Student: How does a binder cover exposed greasy and aromatic side chains when charged groups of both signs lie right beside them? That is the problem at this site on an archaeal hypoxanthine/guanine phosphoribosyltransferase.

The target sequence is: MLERLKKSLEDAPVVSMGDYQYFVHPITDGVPRMNPALLREVLDAVVRAADLHCDVILAPEAMGIPLVVPISLRTGIPYVVVRKRCYSLPGEVSVKQVTGYSEKDMFINDIKSGDRVVIIDDVISTGGTLRAMVQALKTMGAEIVDIVVVVEKVGHKENLEEELGVHIKTLVKVEVRNGQVNLVT

The starting minibinder, 67 residues long, is: SDEETKKQWKLIKKLAKELGESKDAKKMKFFVDKADDEGADKAEIKELLKLVKEVKKKDEEEKKKKQ

A model of the two together, with the target as the first chain:
């Protein structure tokens, strides 16, 4: 189950400097080249895991887009992309992506009070993007039906779930240790 | 504390902008961009600050040798 994703993560290149290590993967970074069979495996798993009784799918740029586009085409559910660019459209909501040390603006368009929303994302690390999206949807009076993320970097999901009062479905959990991506059970 | 981490982060961003185009400088900018986009814990921010200072010092030493 998810054998292509797991193998490709374990084989992913790792960039290192000092003790700092970061893996690079087509699902999370758009590079190296995306294998269509890998993408199909991931999309099938996301669709299987998600409760898609919703009006709209919300996904952040950049790497949420390769997931949400094919899901929308399969399901007939429209999507909206959370952007780092302001468009100044009527009803645009500005939200802050907050970490313990930084704030950035993100922008959501065409989500209305009462919309039933599913969030789909490629990776969760510290969870700042998801925090911002969940808080914005709650403030707008939208209903969060489900949250599905493909890759979980160990250490942050459970605290974020408790903080926000949501459940976050993740498909695979990983850490980087000694220059190598390891799957975590 | 969060206040110390915010100060460290501001300094990391400042120093990263001052880096040149060496291999280490480019790699350092990559890690700063990832911490900005995905977040980092306090220990990781402290390590990033140490690393960016080391890269900046190395680049300044190389500039002096070429002069």
């Amino acid at each position: 189950m998810l054998e292509r994703l797991k193998k490709s993560l374990e084989d992913a290149p790792v960039v290192s400097m000092g003790d700092y290590q970061y893996f690079v993967h087509p699902i999370t970074d758009g590079v190296p080249r995306m294998n269509p069979a890998l993408l199909r495996e991931v999309l099938d798993a996301v669709v299987r895991a998600a409760d898609l009784h919703c009006d709209v799918i919300l996904a952040p740029e950049a790497m949420g887009i390769p997931l949400v586009v094919p899901i929308s085409l399969r399901t007939g559910i429209p999507y909206v992309v959370v952007r780092k660019r302001c468009y100044s459209l009527p009803g645009e909501v500005s939200v802050k992506q907050v970490t313990g040390y930084s704030e950035k603006d993100m922008f959501i368009n065409d989500i209305k009070s009462g919309d039933r929303v599913v969030i789909i994302d490629d990776v969760i690390s510290t969870g700042g993007t998801l925090r911002a999206m969940v808080q914005a949807l709650k403030t707008m009076g939208a209903e969060i039906v489900d949250i599905v993320v493909v890759v979980e970097k160990v250490g942050h999901k459970e605290n974020l779930e408790e903080e926000l009062g949501v459940h976050i479905k993740t498909l695979v959990k990983v850490e980087v240790r000694n220059g190598q991506v390891n799957l975590v059970t | 504390s969060d206040e110390e981490t915010k100060k460290q982060w501001k300094l990391i961003k400042k120093l990263a902008k001052e880096l040149g185009e060496s291999k280490d400088a480019k790699k350092m900018k990559f890690f700063v961009d990832k911490a900005d986009d995905e977040g980092a814990d306090k220990a990781e921010i402290k390590e990033l600050l140490k690393l960016v200072k080391e890269v900046k010092k190395k680049d300044e030493e190389e500039k002096k040798k070429k002069q």

Tutor: The structures and binding changes here are all computed, with nothing measured at the bench. The binder's second and third helices lie against target V15, M17, Y20 and Y22, while its first helix meets target Y101. Each variant is made from, and compared with, the best design so far, called the parent sequence.

Student: Binder E38, in helix 2, hydrogen-bonds to target Y22 and pairs with target K153. Binder I45, in helix 3, rests on target Y101. What do E38->Y and I45->M do?

Tutor: Computed binding goes down, and the binder cannot be placed reliably. Giving up the charge pair may contribute, but either replacement could be responsible.

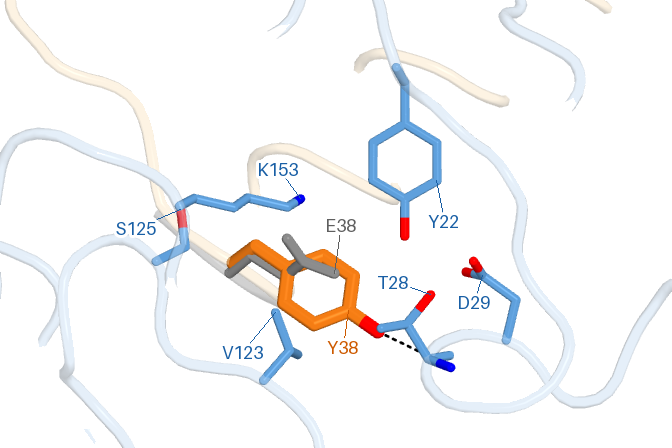
Binder E38->Y near target Y22, D29 and K153, with the old side chain gray, the new one orange and target residues blue. These views use one predicted model apiece and draw its polar contacts as dashes; only those that persist from model to model count as bonds in the text.

Student: What about E38->M with L48->Y, replacing a helix 3 leucine that lies against target Y20?

Tutor: That gives a large predicted loss, with no trustworthy arrangement to inspect. Methionine cannot keep the salt bridge, and tyrosine may be too bulky at binder position 48.

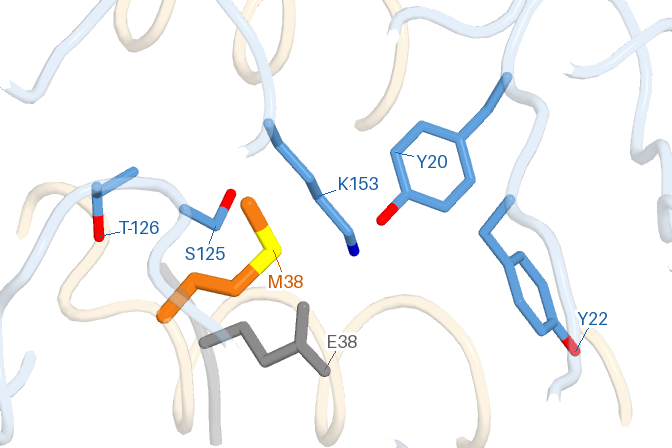
Binder E38->M with target Y20, Y22 and K153.

Student: And E38->W with I45->V, at the positions facing target Y22 and Y101?

Tutor: The pair is predicted to weaken binding. The docking is uncertain, so I can only suggest that the large ring fits poorly or that the shorter valine covers less of target Y101.

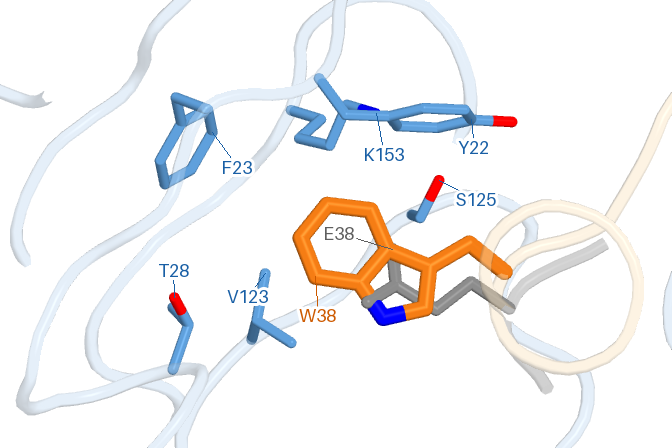
Binder E38->W with target Y22, T28 and K153.

Student: In helix 2, binder D24 grazes target M17, and binder F30 covers target V15 and Y22. How do D24->E and F30->M fare?

Tutor: Predicted binding is essentially unchanged, so the parent sequence stays. The glutamate remains peripheral, and the methionine keeps target V15 but lets go of Y22. New hydrogen bonds from helix 1 may offset others lost from helix 2.

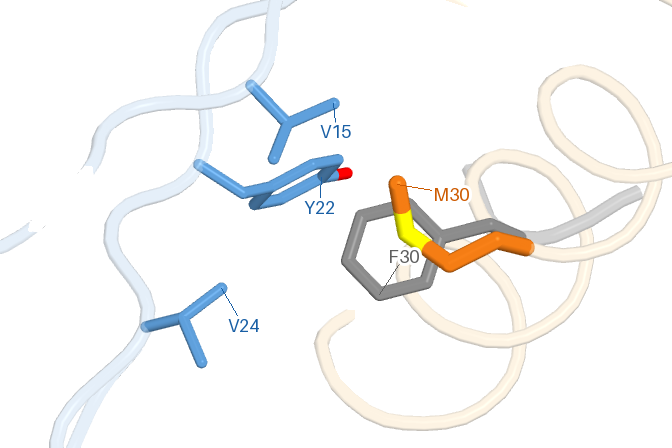
Binder F30->M with target V15, Y22 and V24.

Student: Binder G39, in the loop after helix 2, only brushes target T99, Y101, S125 and T126. Suppose G39->D comes with L48->F, beside target Y20?

Tutor: The result is a predicted loss. The aspartate hydrogen-bonds to target Q97 and the phenylalanine still meets target Y20, but binder D37 and E38 give up hydrogen bonds. Glycine may allow a turn that other residues strain.

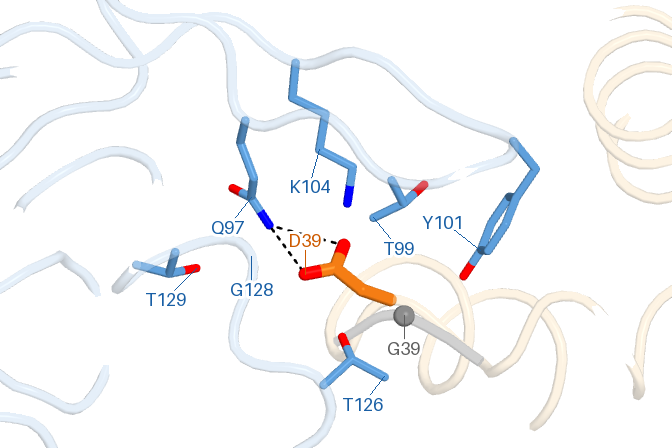
Binder G39->D with target Q97, T99 and T126.

Student: Binder F31, in helix 2, spreads over target V15, S16, M17, Y20 and Q21. What follows from F31->T, together with E38->N and G39->T at the helix end?

Tutor: Computed binding falls. Binder T31 hydrogen-bonds to target Y22, the asparagine to target K153, and binder T39 meets target T99 and T126. However, binder positions 27, 30 and 31 all come off target V15, and the polar contacts probably fail to repay that lost burial.

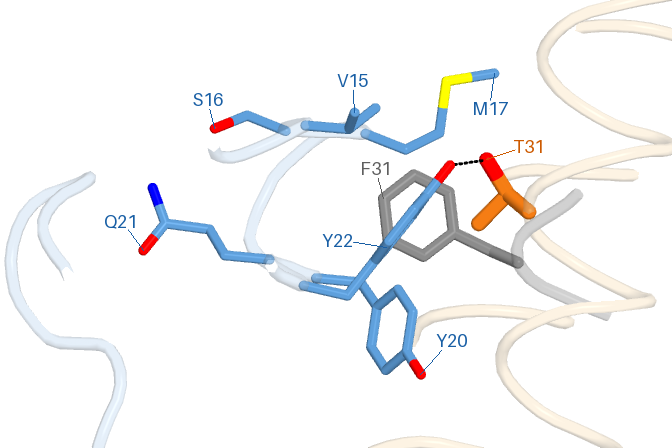
Binder F31->T with target V15, M17, Y20 and Y22.

Student: Binder K34, a turn further along, leans on target Y22 and pairs with target D29. What about K34->M with F31->L?

Tutor: This is a predicted gain, and the variant becomes the parent sequence. The leucine sits against target V15, M17 and Y20, while the methionine keeps target Y22 without the salt bridge. Moderately sized nonpolar side chains may fit this patch more comfortably, though the credit belongs to the pair.

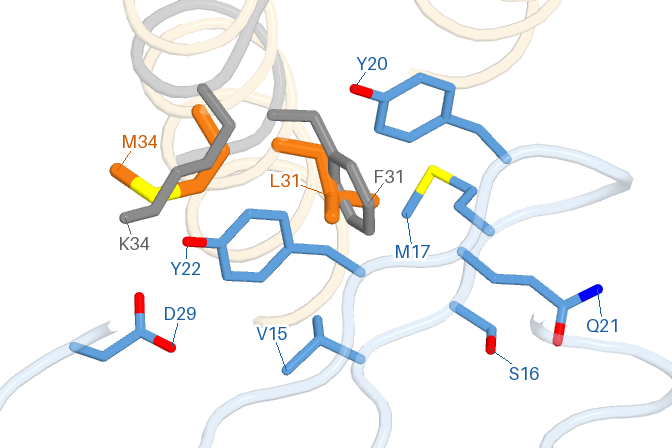
Binder F31->L and K34->M with target V15, M17, Y20, Y22 and D29.

Student: Next come Q8->D, D37->E and E38->K. Binder Q8, in helix 1, has no lasting target contact. In helix 2, binder D37 pairs with target K104, and binder E38 still pairs with target K153.

Tutor: Computed binding goes up, and all three replacements enter the parent sequence. Binder K38 forms a salt bridge with target D29 and a hydrogen bond to the backbone of target T28. Binder E37 makes only glancing contact, and D8 nothing steady. The lysine plausibly satisfies the acid that binder K34 used to pair with, but its effect is not isolated.

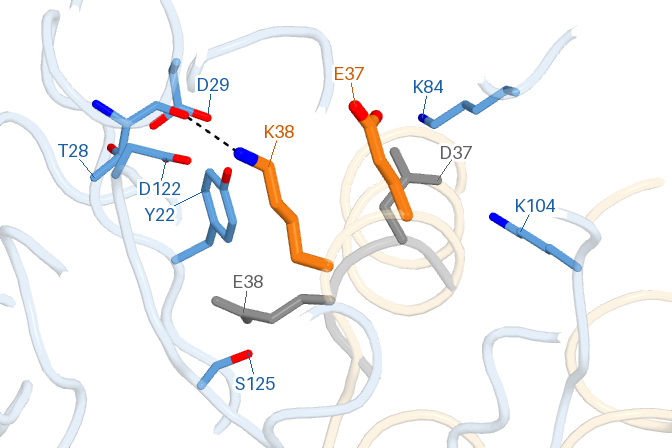
Binder E38->K and D37->E with target T28, D29, K84 and K104.

Student: Binder F30, L31 and L48 together cover target V15, Y20 and Y22. What happens with F30->Y, L31->Y and L48->M?

Tutor: They are predicted to weaken binding greatly, and no dependable complex emerges. The tyrosines might crowd the patch or bury hydroxyl groups without partners.

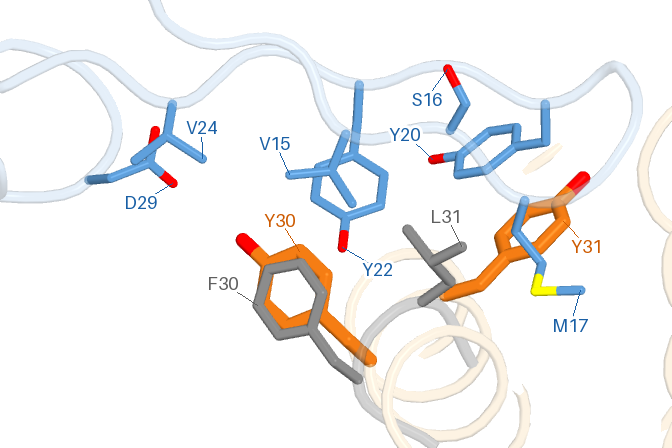
Binder L31->Y and F30->Y with target V15, M17, Y20 and Y22.

Student: Binder D36, in helix 2, pairs with target K104, as binder K38 does with target D29. How about D36->Y and K38->Y?

Tutor: Computed binding drops sharply. The binder's placement is unresolved, but neutral tyrosines cannot maintain either salt bridge, which is a likely cost.

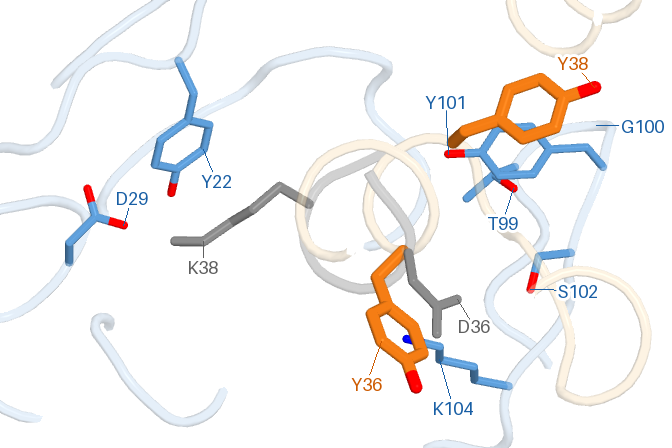
Binder K38->Y and D36->Y, laid onto the parent sequence's pose, with target Y22, D29 and K104.

Student: Binder E47, in helix 3, hydrogen-bonds to the backbone of target D19 while sitting near its negative charge. What does E47->R do alongside D36->L?

Tutor: Together they bring a predicted loss. The arginine touches target D19 without forming a salt bridge, and the leucine trades target K104 for Y101. Binder K38 also loses contact with target Y22 and S125. These costs may outweigh any relief of repulsion.

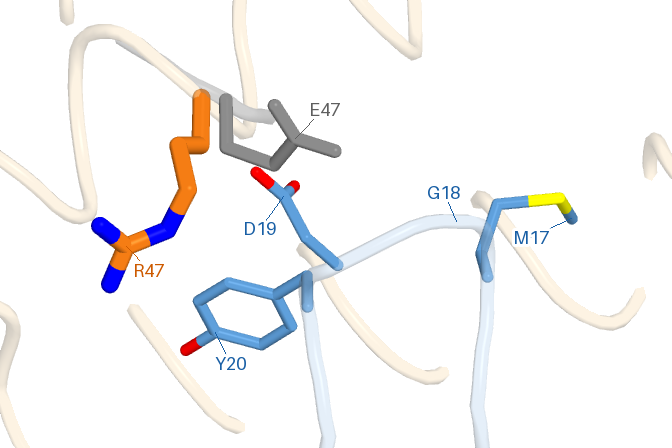
Binder E47->R with target G18, D19 and Y20.

Student: Back at target V15, Y20 and Y22, what if the binder takes F30->M and L31->M?

Tutor: The predicted loss is large. Binder M30 hardly reaches target Y22, although binder M31 touches more of the patch than leucine does. Backbone hydrogen bonds to target Y101 also disappear. Since F30->M is tolerated in an earlier variant, suspicion falls on position 31, but the surrounding sequence differs.

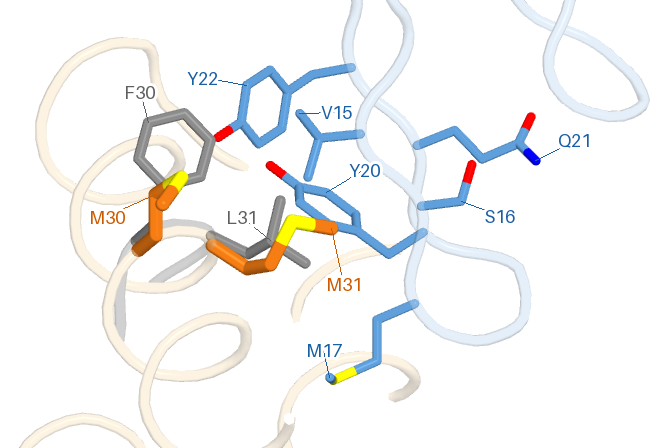
Binder L31->M and F30->M with target V15, M17, Y20 and Y22.

Student: And L31->F, restoring the original ring over target V15 and Y20, with E47->Y beside target D19?

Tutor: Computed binding goes down steeply. The phenylalanine contacts the patch broadly and the tyrosine adds target Y20, yet binder K38 loses its salt bridge to target D29. Perhaps the rings shift the helix, so that wider contact comes with a poorer fit.

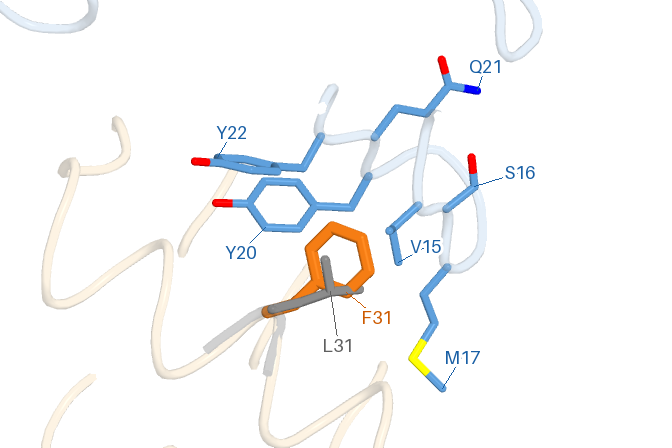
Binder L31->F with target V15, M17, Y20 and Y22.

Student: Binder D2, in helix 1, skims target G100, and the backbone of binder A35, in helix 2, hydrogen-bonds to target Y101. What of D2->Y and A35->V?

Tutor: They are predicted to weaken binding substantially. The tyrosine lies on target G100 and Y101. The valine keeps the backbone bond and reaches target Y20, while binder L48 loses that ring. Branching at position 35 may disturb the neighbouring packing.

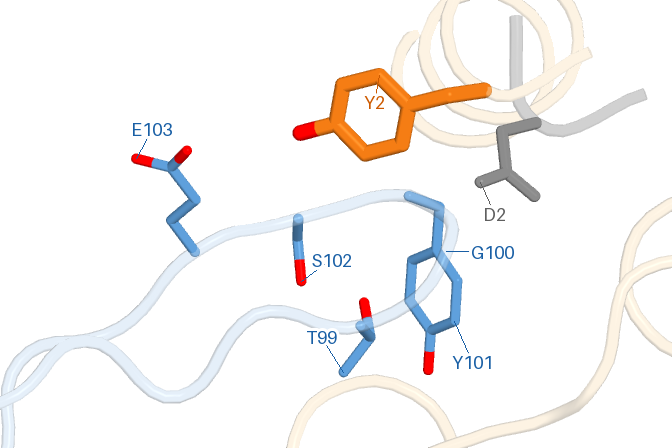
Binder D2->Y with target G100 and Y101.

Student: In helix 3, how do I45->M and E47->R work together, facing target Y101 and D19 respectively?

Tutor: Computed binding declines, even though the arginine now forms a salt bridge with target D19. The methionine still touches target Y101, but binder A35 and A40 lose their backbone bonds to it, which may matter more than the new charge pair.

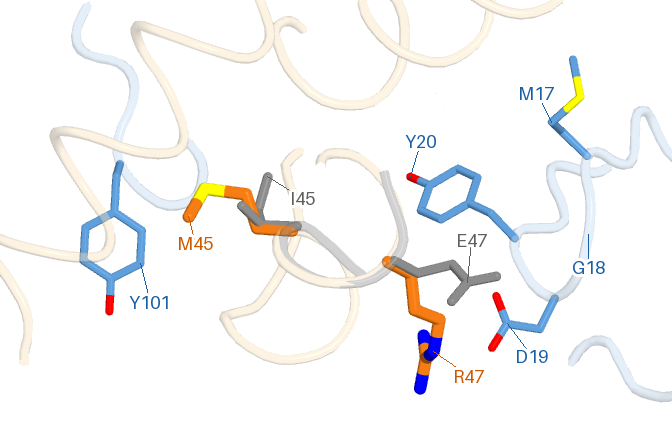
Binder E47->R and I45->M with target D19, Y20 and Y101.

Student: Binder K27, in helix 2, lies across target V15 and M17 and hydrogen-bonds to the backbone of target S16. What about K27->T, with E47->L next to target D19?

Tutor: This pair is predicted to strengthen binding, and both replacements join the parent sequence. The threonine keeps target M17, and the leucine rests against target D19 and Y20. Removing repulsion while adding nonpolar cover is a reasonable explanation, though the threonine may contribute too.

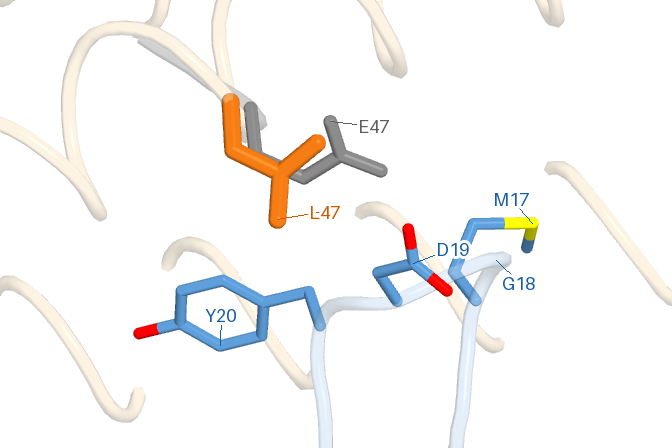
Binder E47->L with target D19 and Y20.

Student: Binder D41, in the loop before helix 3, touches target H156, and binder I45 still meets target Y101. What do D41->V and I45->F give?

Tutor: A large predicted loss. Both new side chains keep the same partners, so the contacts do not explain it.

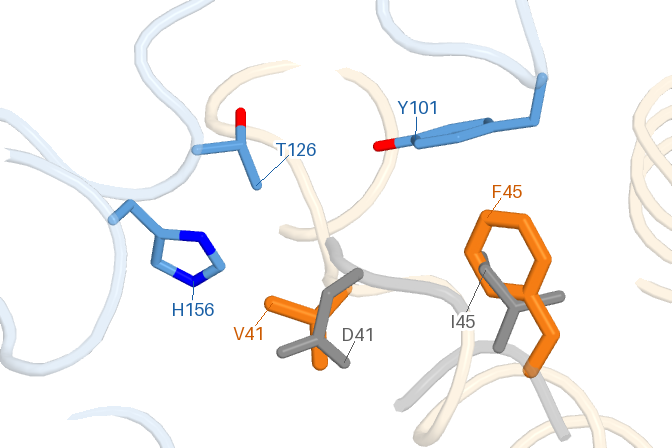
Binder D41->V and I45->F with target Y101, T126 and H156.

Student: What about A35->V with K38->R? The alanine's backbone bonds to target Y101, and the lysine engages target T28, D29 and S125.

Tutor: Computed binding goes down. The arginine keeps target T28 and D29 and adds a salt bridge to target D122, but the backbone bond to target S125 is gone. The valine meets target Y20 and loses the bond to Y101. Both variants carrying A35->V fare poorly, so arginine need not be the cause.

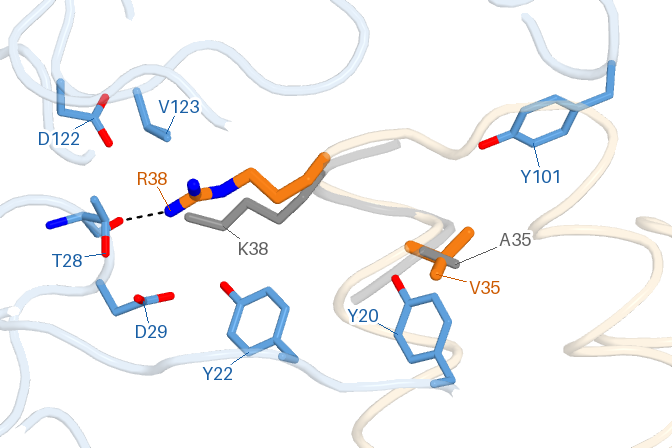
Binder K38->R and A35->V with target Y20, D29, Y101 and D122.

Student: Which design comes out best overall?

Tutor: The one carrying Q8->D, K27->T, F31->L, K34->M, D37->E, E38->K and E47->L. It shows a large predicted gain over the start, with a confidently modelled interface.

Its sequence is: SDEETKKDWKLIKKLAKELGESKDAKTMKFLVDMADEKGADKAEIKLLLKLVKEVKKKDEEEKKKKQ

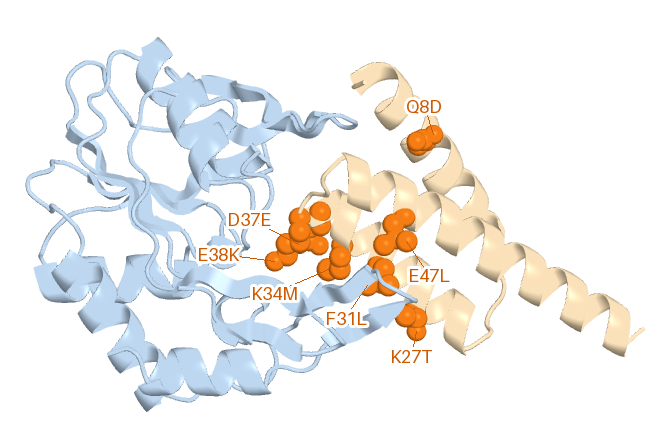
The whole final complex, with the target pale blue, the binder pale orange and side chains that differ from the start as orange spheres.

Student: So what does this target want from a binder?

Tutor: The predictions favor a nonpolar face over target V15, M17, Y20 and Y22, supplied by binder M28, F30, L31, M34, L47, L48, L51 and V55. Leucine is the favored choice at binder position 31, and also at 47, beside the acidic target D19. At the polar edge, they favor binder K38 against target T28 and D29, and binder D36 against target K104. Target Y101 is held by helix 1, binder I45 and the backbones of the small binder residues A35 and A40.

Because the replacements come in groups, the cautions are inferences. The predictions disfavor exchanging binder L31 for an aromatic residue or methionine, putting neutral side chains at 36 or 38, enlarging A35 or G39, and replacing I45 or L48. They lean toward a snug fit that preserves the backbone hydrogen bonds, rather than extra bulk or a salt bridge gained at their expense.